# Editing an antibody Fv against a DUF3846 domain-containing protein

Target, DUF3846 domain-containing protein: MAALEYVTLTGRIGALVVDYVDADTHPDEQIVSGFCDIFPRRPAGEILWADVTPRRGLALAPFRTRFDVSLGGELVTIVGGPVEILACNDALPIDELIYDLVFSQVRYDKRDQYIAPFAIRTLDTTGTIDLADPTLERLKPLANLKPLPTK

Starting antibody, heavy and light chains: VH: QVQLVQSGAEVKKPGSSVKVSCKASGGSISYSVISWVRQAPGQGLEWMGGILPIFGLTNYAQKFQGRVTITADESTSTAYMELSSLRSEDTAVYYCARELTEEHGHIIVLFGALDIWGQGTTVTVSS VL: QSALTQPASVSASPGQSITISCTGTSSDPGLLDVVSWYQQHPGKAPKLLIFDVNKRASGVSHRFSGSKSGNTASLTISGLQAEDEADYYCASGEKKIGIVFGTGTKVTVL

Predicted starting complex, target first:
Amino acid sequence: MAALEYVTLTGRIGALVVDYVDADTHPDEQIVSGFCDIFPRRPAGEILWADVTPRRGLALAPFRTRFDVSLGGELVTIVGGPVEILACNDALPIDELIYDLVFSQVRYDKRDQYIAPFAIRTLDTTGTIDLADPTLERLKPLANLKPLPTK
Amino acid sequence: QVQLVQSGAEVKKPGSSVKVSCKASGGSISYSVISWVRQAPGQGLEWMGGILPIFGLTNYAQKFQGRVTITADESTSTAYMELSSLRSEDTAVYYCARELTEEHGHIIVLFGALDIWGQGTTVTVSS
Amino acid sequence: QSALTQPASVSASPGQSITISCTGTSSDPGLLDVVSWYQQHPGKAPKLLIFDVNKRASGVSHRFSGSKSGNTASLTISGLQAEDEADYYCASGEKKIGIVFGTGTKVTVL
């Protein structure tokens, strides 16, 4: 029987902003902030029955992550820990697991910045996915996803 | 140490609605599945529906679809069940119960077992 | 329709062992992988005894044990005592948030 597996997401804000190919404009970062909201592309209310021992029902829901100035603008959970998402492997009753990423309130280099939304796939992926990796397959995001409420 | 305390008994007329509350003490309900289970006199247990508040996820048994609404107020750690268009057959004891779960990041693992039960709320429907 | 069927009643004398069956349909052979068992005394809320087929809930006597074979789960009560006289229910999780209860078994201590 397979086990549940997880992928760590990383991505520095400076490498993710729309104009990130301009490396000469990366001064000391005194103000860095922003959110990445992560949406599992699954039907609302779905429980995935994982083929682990014993079998487990899994509820997957969207969640908020942030960029942390103390870590050079790296992506972290709200409480500052590693960002983990469920990997799609043979424990799951689905062929792929896609996550839509929506960025909001992004400030970098003392300016409001824009990061276009995109989606990623976790099929048979383990270890780390760097969102800023130029070889990462970026999928077309779902239309009309809105940032999660701040509370 | 977590306890579920339900609102008091209700007497209702056919065609009306009832709203039963279920307050958790000693803990939050945000990451818990709260289920509602009823038991008519002399009958067995019948699952009505449940809610996972942090993700806004609800599901209802087919029999009650369209008549039951389950909500939660995370700030007061209280779940609610409202049953509308009451009939005499809805006379029963209504329980709330917490499902055993485990949190792992954005995933809630469901064990399918109700480990903590409220005391029950008797609802009597008579004309 | 995916009802969990239990015998209506089971009885035995103090000190004996009894087994209560919980049979699912053949349409979902994995339905019983996450069976739980509940005890209910008259006028009281149910109490969880067993989850995950065979794991005792906190504070539950070792006289209660659970097992599964094929499409049938079983609760065994050894060393039957007067306080074990109650109704017993099996239950299983569904593909969504939800639980299916068995039909219930009244245990009588003779």
């Amino acid at each position: 029987m397979a086990a549940l597996e997880y992928v760590t997401l990383t991505g520095r804000i400076g490498a993710l902003v729309v104009d990130y190919v301009d490396a000469d404009t990366h001064p000391d970062e005194q103000i860095v902030s922003g959110f990445c909201d992560i949406f599992p592309r699954r039907p609302a209310g779905e429980i995935l029955w994982a083929d682990v021992t014993p079998r487990r029902g899994l509820a997957l829901a969207p969640f908020r992550t942030r960029f942390d100035v103390s870590l050079g603008g790296e992506l972290v959970t709200i409480v500052g820990g590693p960002v983990e998402i469920l990997a799609c492997n043979d424990a799951l009753p689905i062929d792929e697991l896609i996550y839509d990423l929506v960025f909001s309130q992004v400030r970098y280099d003392k300016r409001d910045q824009y990061i276009a939304p995109f989606a990623i796939r976790t099929l048979d992926t383990t270890g780390t996915i760097d969102l800023a990796d130029p070889t990462l397959e970026r999928l077309k995001p779902l239309a009309n996803l809105k940032p999660l409420p701040t509370k | 140490q977590v306890q579920l305390v339900q609102s008091g008994a209700e007497v209702k007329k056919p065609g009306s609605s009832v709203k039963v509350s279920c307050k958790a003490s000693g803990g939050s309900i945000s990451y818990s599945v709260i289920s509602w289970v009823r038991q008519a006199p002399g009958q067995g247990l019948e699952w009505m529906g449940g809610i996972l508040p942090i993700f806004g996820l609800t599901n209802y048994a087919q029999k009650f679809q369209g008549r039951v609404t389950i909500t939660a107020d995370e700030s007061t750690s209280t779940a609610y069940m409202e049953l509308s268009s009451l009939r005499s057959e809805d006379t029963a004891v209504y329980y709330c119960a917490r499902e055993l779960t485990e949190e792992h990041g954005h995933i809630i693992v469901l064990f399918g077992a109700l480990d903590i039960w409220g005391q029950g709320t008797t609802v009597t429907v008579s004309s | 329709q995916s009802a969990l069927t239990q015998p209506a009643s089971v009885s035995a004398s103090p000190g004996q062992s009894i087994t209560i069956s919980c049979t699912g349909t053949s349409s979902d052979p994995g339905l019983l992988d996450v069976v739980s068992w509940y005890q209910q005394h008259p006028g009281k809320a149910p109490k969880l005894l067993i989850f995950d087929v065979n794991k005792r809930a906190s504070g539950v006597s070792h006289r209660f044990s659970g097992s599964k074979s094929g499409n049938t789960a079983s609760l065994t009560i050894s060393g039957l005592q007067a306080e074990d006289e109650a109704d017993y229910y099996c239950a299983s999780g569904e593909k969504k948030i939800g639980i299916v209860f068995g039909t219930g078994t009244k245990v009588t201590v003779l």

Every structure here is computed, and every outcome is a verdict on predicted interface quality, with no laboratory result behind it.

## Heavy-chain Ile107Val

What happens when heavy-chain Ile107, in the CDR-H3 loop, loses one carbon and becomes valine? Numbering runs sequentially along each chain, and the starting design is the first incumbent. Here Ile107 packs against target Tyr6, Leu58 and Leu86.

The edit is favored by the calculation, so Val107 joins the incumbent. Valine keeps all three contacts and adds target Leu60, although light-chain Val34 loses its contact with target Trp49. A likely reason is that the slightly smaller nonpolar side chain fits this greasy patch better.

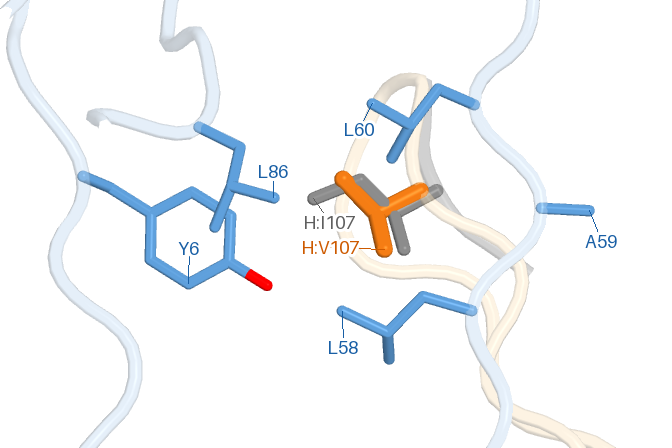
Heavy-chain Ile107Val near target Tyr6, Leu58, Ala59, Leu60 and Leu86, with the old side chain in gray, the new one in orange and the target in blue. These views use one predicted model apiece and draw its polar contacts as dashes; the discussion ignores those that don't recur across predictions.

## Heavy-chain Val109Leu

Does a longer nonpolar side chain matter two residues along? Heavy-chain Val109, also in CDR-H3, lies against target Arg56 and Leu58.

The calculation neither favors nor disfavors this edit: the two designs come out about level, and the incumbent keeps Val109. Leucine touches the same two target residues, which fits a swap of one nonpolar side chain for another.

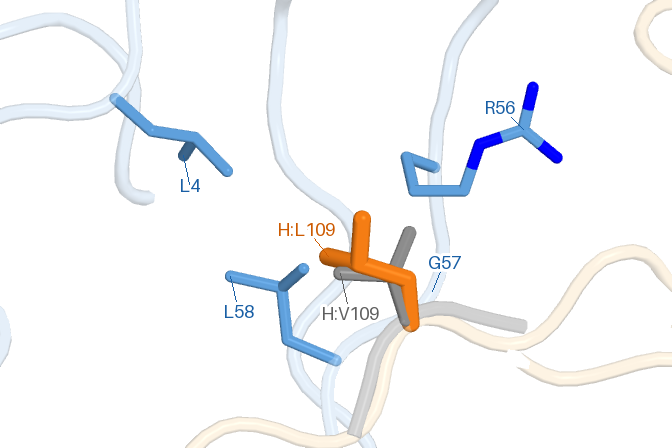
Heavy-chain Val109Leu beside target Leu4, Arg56, Gly57 and Leu58.

## Heavy-chain His106Gly

What if a well-connected side chain is removed altogether? Heavy-chain His106, in CDR-H3, packs on target Leu60, Phe63, Ile85 and Tyr99. Its side chain hydrogen-bonds to Tyr99 and to the backbone of Ala61 and Leu86, while its own backbone pairs with that of Ala61.

Despite all those contacts, the edit is favored, and Gly106 is carried forward. The backbone pairing with target Ala61 survives. Heavy-chain Tyr31 now packs on Ala61, and light-chain Val34 on target Pro54. Perhaps there is little room for a side chain here, so that losing one costs less than the contact list suggests.

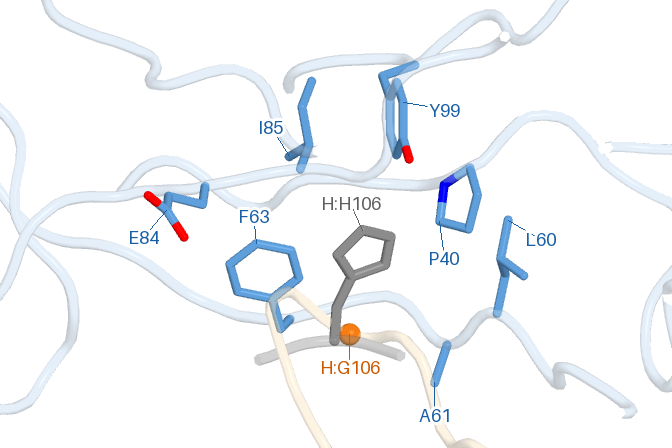
Heavy-chain His106Gly near target Pro40, Leu60, Ala61, Phe63, Glu84, Ile85 and Tyr99.

## Heavy-chain Gly105Val with Val107Ile

How does the incumbent respond when heavy-chain Gly105 becomes valine while Val107 returns to isoleucine? Gly105 only grazes target Phe63, Glu84 and Ile85; Val107 packs on Leu58 and Leu86.

This pair is disfavored by the calculation, and the incumbent stands. Val105 gains packing on target Phe63, and Ile107 reaches Tyr6, Leu60 and Leu86. Elsewhere, heavy-chain His104 loses its hydrogen bond to target Glu84, and Ile108 its packing on Ala59. Those losses may outweigh the added nonpolar contact, but the step cannot say which edit is responsible.

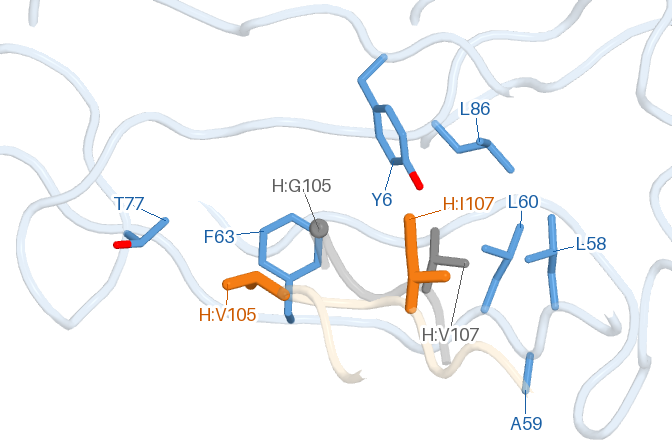
Heavy-chain Gly105Val and Val107Ile near target Tyr6, Leu58, Ala59, Leu60, Phe63, Thr77 and Leu86.

## Heavy-chain Phe111Ala

How much does one aromatic ring contribute? Heavy-chain Phe111, toward the end of CDR-H3, packs on target Arg56.

Cutting it back to alanine is disfavored, and Phe111 stays. The small methyl group hardly reaches Arg56. The probable cost is the ring's broad surface, which can sit well against a positively charged arginine.

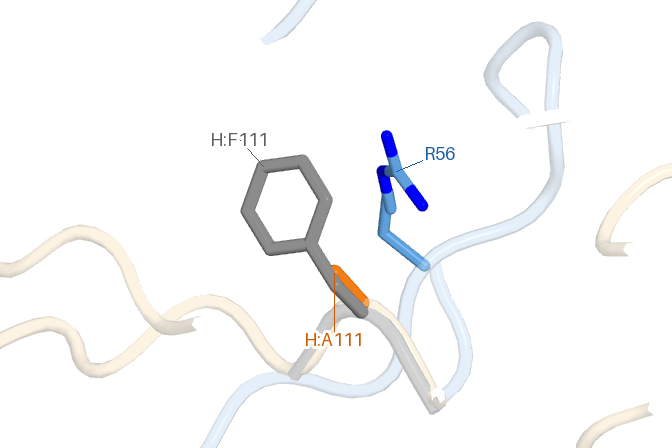
Heavy-chain Phe111Ala beside target Arg56.

## Heavy-chain Gly105Tyr with Gly106Pro

Can two neighboring glycines in CDR-H3 give way to a large aromatic and a rigid ring? Gly105 makes only light contact with target Phe63, Glu84 and Ile85, while Gly106 pairs backbone to backbone with Ala61.

The calculation disfavors the pair, leaving the incumbent unchanged. Both new side chains pack on target Phe63, but the backbone bond to Ala61 disappears. That is plausibly proline's doing, since it has no backbone N–H to offer, though the two edits are not separated.

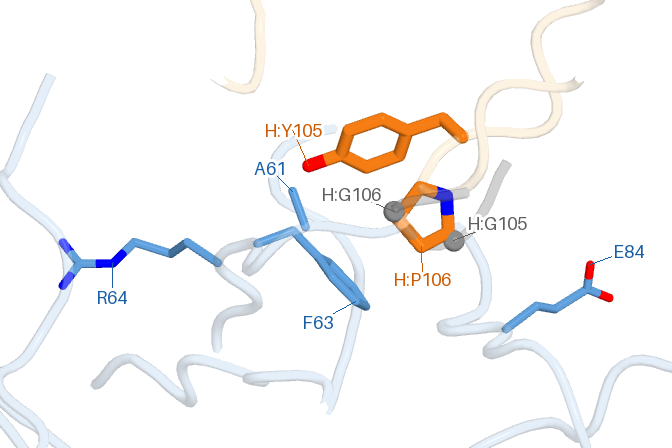
Heavy-chain Gly105Tyr and Gly106Pro near target Ala61, Phe63, Arg64 and Glu84.

## Light-chain Asp52Leu

What follows when a charged residue turns nonpolar? Light-chain Asp52, in CDR-L2, forms a salt bridge with target Arg56.

The edit is disfavored, and Asp52 remains. Leucine packs on target Pro54 instead, and the salt bridge is gone. Losing a negative charge that faces a positive one is the likely reason.

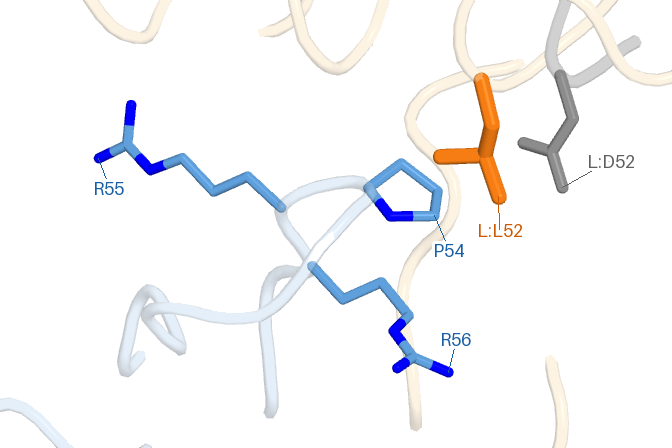
Light-chain Asp52Leu near target Pro54, Arg55 and Arg56.

## Light-chain Asp52Thr

Would a small polar side chain serve at the same place? The incumbent still has light-chain Asp52 in its salt bridge with target Arg56.

Threonine, too, is disfavored by the calculation, and the incumbent holds. Like leucine, it rests on target Pro54 and leaves Arg56 without its charged partner. Polarity without charge seems not to be enough.

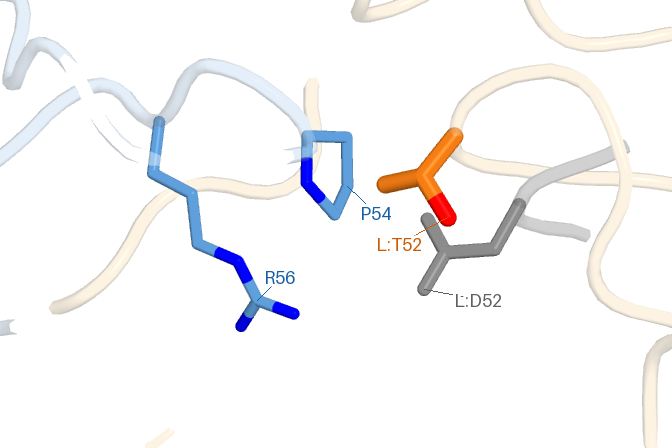
Light-chain Asp52Thr near target Pro54 and Arg56.

## Heavy-chain Phe55Ser with light-chain Asp52Leu

What if the light-chain leucine comes together with an edit on the other chain? Heavy-chain Phe55, in CDR-H2, packs on target Gly45, Leu60 and Ala61, and becomes serine; light-chain Asp52 again gives up its bridge to Arg56.

The pair is disfavored, and neither edit is kept. Ser55 only brushes Gly45, Leu52 only brushes Pro54, and heavy-chain Phe111 loses its packing on Arg56. Asp52Leu is disfavored on its own as well, so this step cannot show how much Phe55Ser adds.

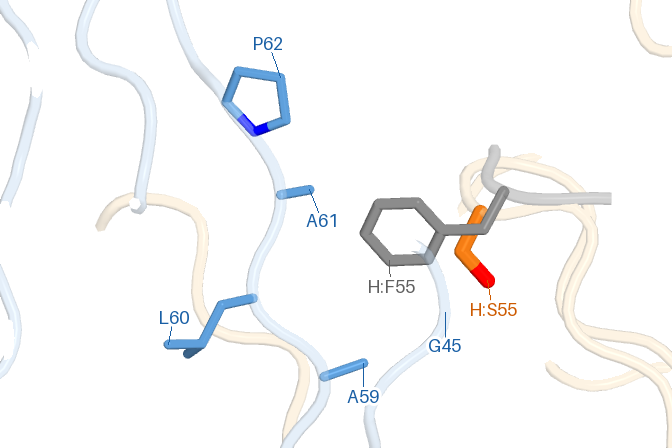
Heavy-chain Phe55Ser near target Gly45, Ala59, Leu60, Ala61 and Pro62.

## Heavy-chain Gly106Ser with light-chain Lys95Trp

How do a small polar side chain in CDR-H3 and a large aromatic one in CDR-L3 fare together? Heavy-chain Gly106 has its backbone bond with target Ala61. Light-chain Lys95 packs on Trp49, bonds to it through its backbone, and lies near the like-charged Arg55.

This combination is strongly disfavored, and the incumbent stays. Ser106 keeps the Ala61 bond and adds packing on Phe63 and a hydrogen bond to Tyr99, yet Trp95 holds no steady contact with the target. The lost Lys95 contacts may contribute, but blame cannot be divided between the two edits.

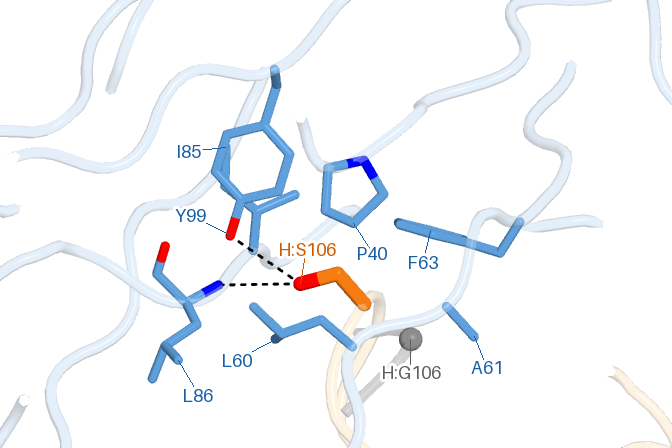
Heavy-chain Gly106Ser near target Pro40, Leu60, Ala61, Phe63, Ile85, Leu86 and Tyr99.

## Heavy-chain Ser32Tyr with Gly105Asn

What does a tyrosine in CDR-H1 do alongside an asparagine in CDR-H3? Heavy-chain Ser32 has no steady target contact, and Gly105 barely meets Phe63, Glu84 and Ile85.

The calculation favors the pair, and both edits enter the incumbent. Tyr32 still has no steady contact. Asn105 packs on target Phe63, and its side chain hydrogen-bonds to the backbone of Glu84. Light-chain Asp28 also gains a salt bridge with target Arg55. The new polar bond is a plausible source of the gain, though the edits were never tried apart.

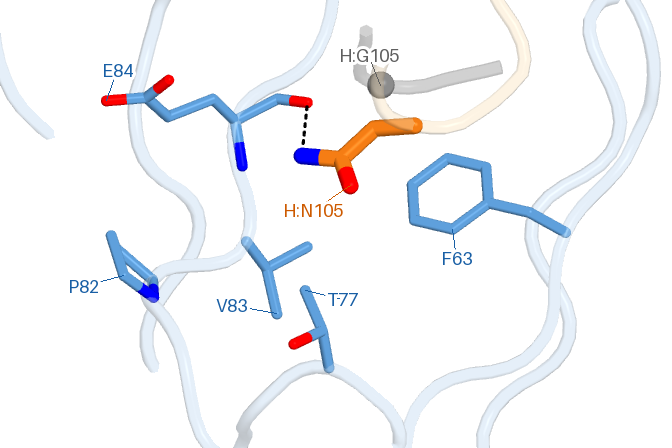
Heavy-chain Gly105Asn near target Phe63, Thr77, Pro82, Val83 and Glu84.

## Heavy-chain Phe111Leu

Is bulk alone sufficient at heavy-chain position 111? Phe111 packs on target Arg56, and leucine is nonpolar and fairly large, but not aromatic.

The edit is disfavored, so Phe111 remains. Leu111 still packs on Arg56, while light-chain Gly93 loses its backbone hydrogen bond to target Arg55. As the alanine edit is disfavored too, the aromatic ring itself may be what suits Arg56.

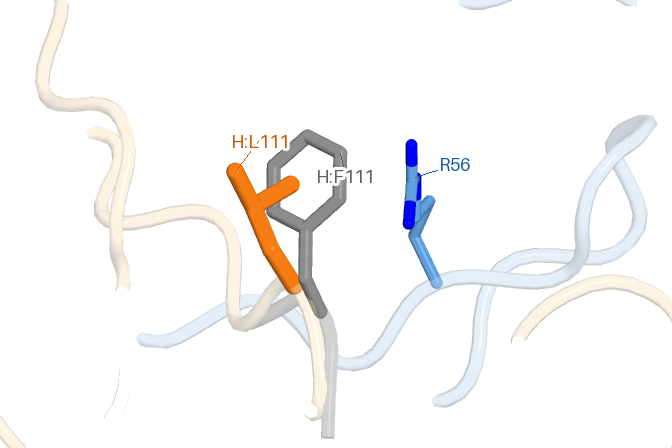
Heavy-chain Phe111Leu beside target Arg56.

## Heavy-chain Phe55Tyr

What does adding one hydroxyl group do in CDR-H2? Heavy-chain Phe55 packs on target Gly45, Ala59 and Ala61.

Tyrosine is disfavored by the calculation, and the incumbent keeps phenylalanine. The new side chain hydrogen-bonds to the backbone of Leu60 and packs on Leu60 and Ala61, but gives up Gly45 and Ala59. A polar group in these mostly nonpolar surroundings may cost more than its bond returns.

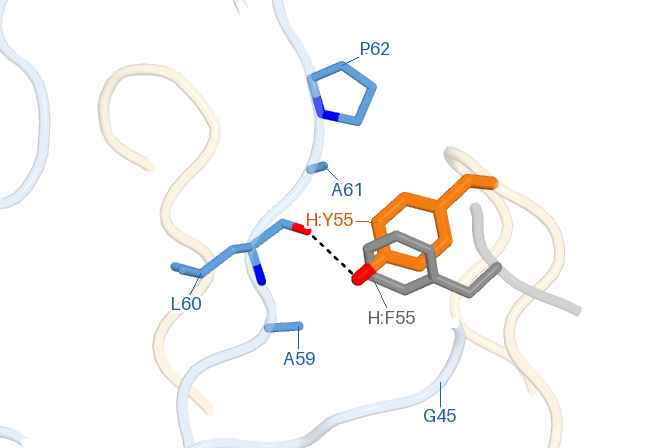
Heavy-chain Phe55Tyr near target Gly45, Ala59, Leu60, Ala61 and Pro62.

## Heavy-chain Gly106Asn

How does asparagine do by itself at heavy-chain position 106? The glycine there offers target Ala61 only its backbone bond.

The edit is strongly disfavored, and Gly106 stays. Asn106 keeps that bond, adds a side-chain hydrogen bond to the backbone of Ala61, and packs on Ala61 and Phe63. The contacts do not explain so large a drop; limited room for any side chain is one possibility.

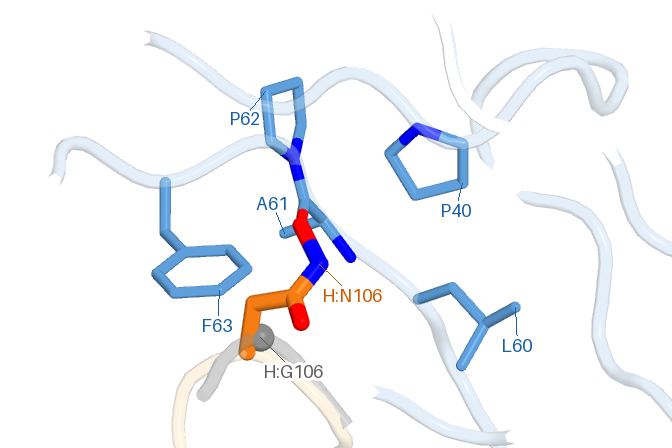
Heavy-chain Gly106Asn near target Pro40, Leu60, Ala61, Pro62 and Phe63.

## Heavy-chain Val109Asn

Can a polar side chain replace the nonpolar one at heavy-chain position 109? Val109 packs on target Arg56 and Leu58.

It is disfavored, and Val109 is retained. Asn109 touches the same two residues, but heavy-chain His104 loses both its packing on target Tyr6 and its hydrogen bond to Glu84. A polar amide against Leu58 is probably a poorer match than valine.

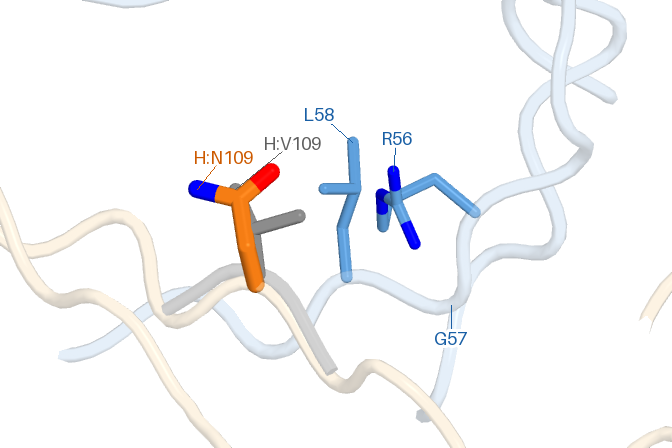
Heavy-chain Val109Asn near target Arg56, Gly57 and Leu58.

## Light-chain Glu94Val with Lys95Ile

What if two charged neighbors in CDR-L3 both become nonpolar? Light-chain Glu94 lightly touches target Trp49 and Arg55; Lys95 packs on both.

The calculation disfavors the pair, and the incumbent is unchanged. Val94 packs on Trp49, but Ile95 finds no steady contact, and the bonds from light-chain Asp28 and Gly93 to Arg55 vanish. Weaker engagement of Arg55 may be the reason, with the two edits' shares unknown.

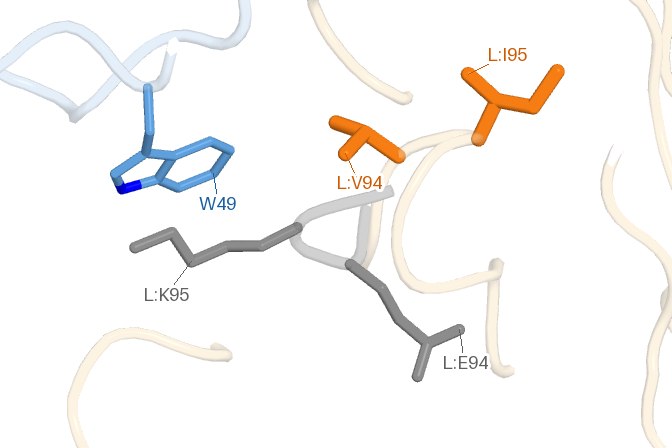
Light-chain Glu94Val and Lys95Ile near target Trp49, with the old binder laid onto the new pose.

## Light-chain Lys95Tyr

Does an aromatic side chain work alone at light-chain position 95? Lys95 packs on target Trp49 and Arg55.

Tyrosine is disfavored, and Lys95 stays. Tyr95 has no steady target contact, and heavy-chain Leu57 and Leu110 both lose their packing on target Ile47. Lysine's long, flexible chain may simply suit this spot better.

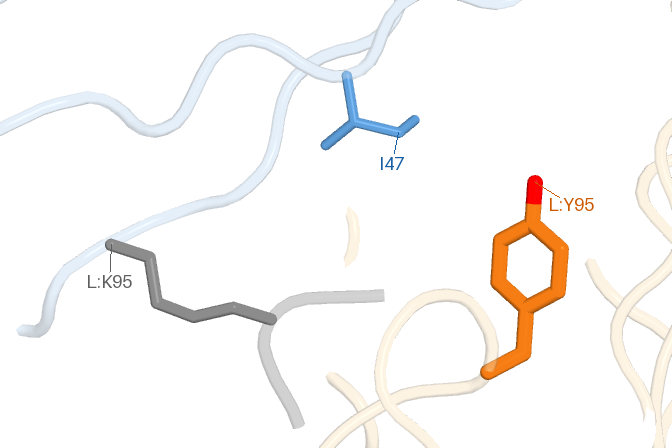
Light-chain Lys95Tyr near target Ile47, with the old binder laid onto the new pose.

## The overall best design

The best design carries heavy-chain Ser32Tyr, Gly105Asn, His106Gly and Ile107Val. Taken together, they are strongly favored over the starting antibody.

Best design, heavy and light chains: VH: QVQLVQSGAEVKKPGSSVKVSCKASGGSISYYVISWVRQAPGQGLEWMGGILPIFGLTNYAQKFQGRVTITADESTSTAYMELSSLRSEDTAVYYCARELTEEHNGVIVLFGALDIWGQGTTVTVSS VL: QSALTQPASVSASPGQSITISCTGTSSDPGLLDVVSWYQQHPGKAPKLLIFDVNKRASGVSHRFSGSKSGNTASLTISGLQAEDEADYYCASGEKKIGIVFGTGTKVTVL

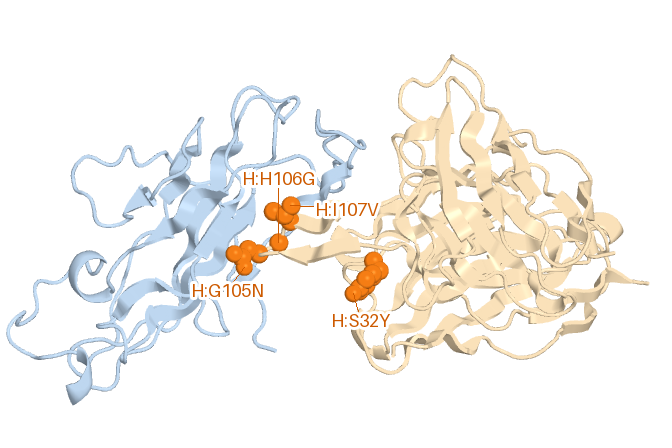
The whole complex, with the target in pale blue, the binder in pale orange and the side chains that differ from the start as orange spheres.

## What this target wants from a binder

The predictions favor a CDR-H3 that lies along the target's nonpolar strand, residues 57 to 61. Heavy-chain position 106 should stay glycine: histidine and asparagine are each disfavored against it, and serine and proline fare badly in pairs. Position 107 suits valine better than isoleucine. Position 109 accepts valine or leucine, but not asparagine. At 105, asparagine looks promising beside Phe63 and Glu84, although it was tried only with Ser32Tyr.

In CDR-H2, position 55 calls for phenylalanine. Tyrosine is disfavored there, and serine was tested only alongside a harmful light-chain edit.

Target Arg55 and Arg56 reward matched partners. Light-chain position 52 needs a negative charge for Arg56, since both leucine and threonine are disfavored. Heavy-chain position 111 needs an aromatic ring, as neither alanine nor leucine replaces phenylalanine. Light-chain Lys95 is best left alone beside Trp49: tyrosine is disfavored, and tryptophan and isoleucine do poorly in pairs.

The broader caution is that more contacts do not guarantee a better prediction. At heavy-chain position 106, the residue with the fewest contacts is the one the calculation prefers.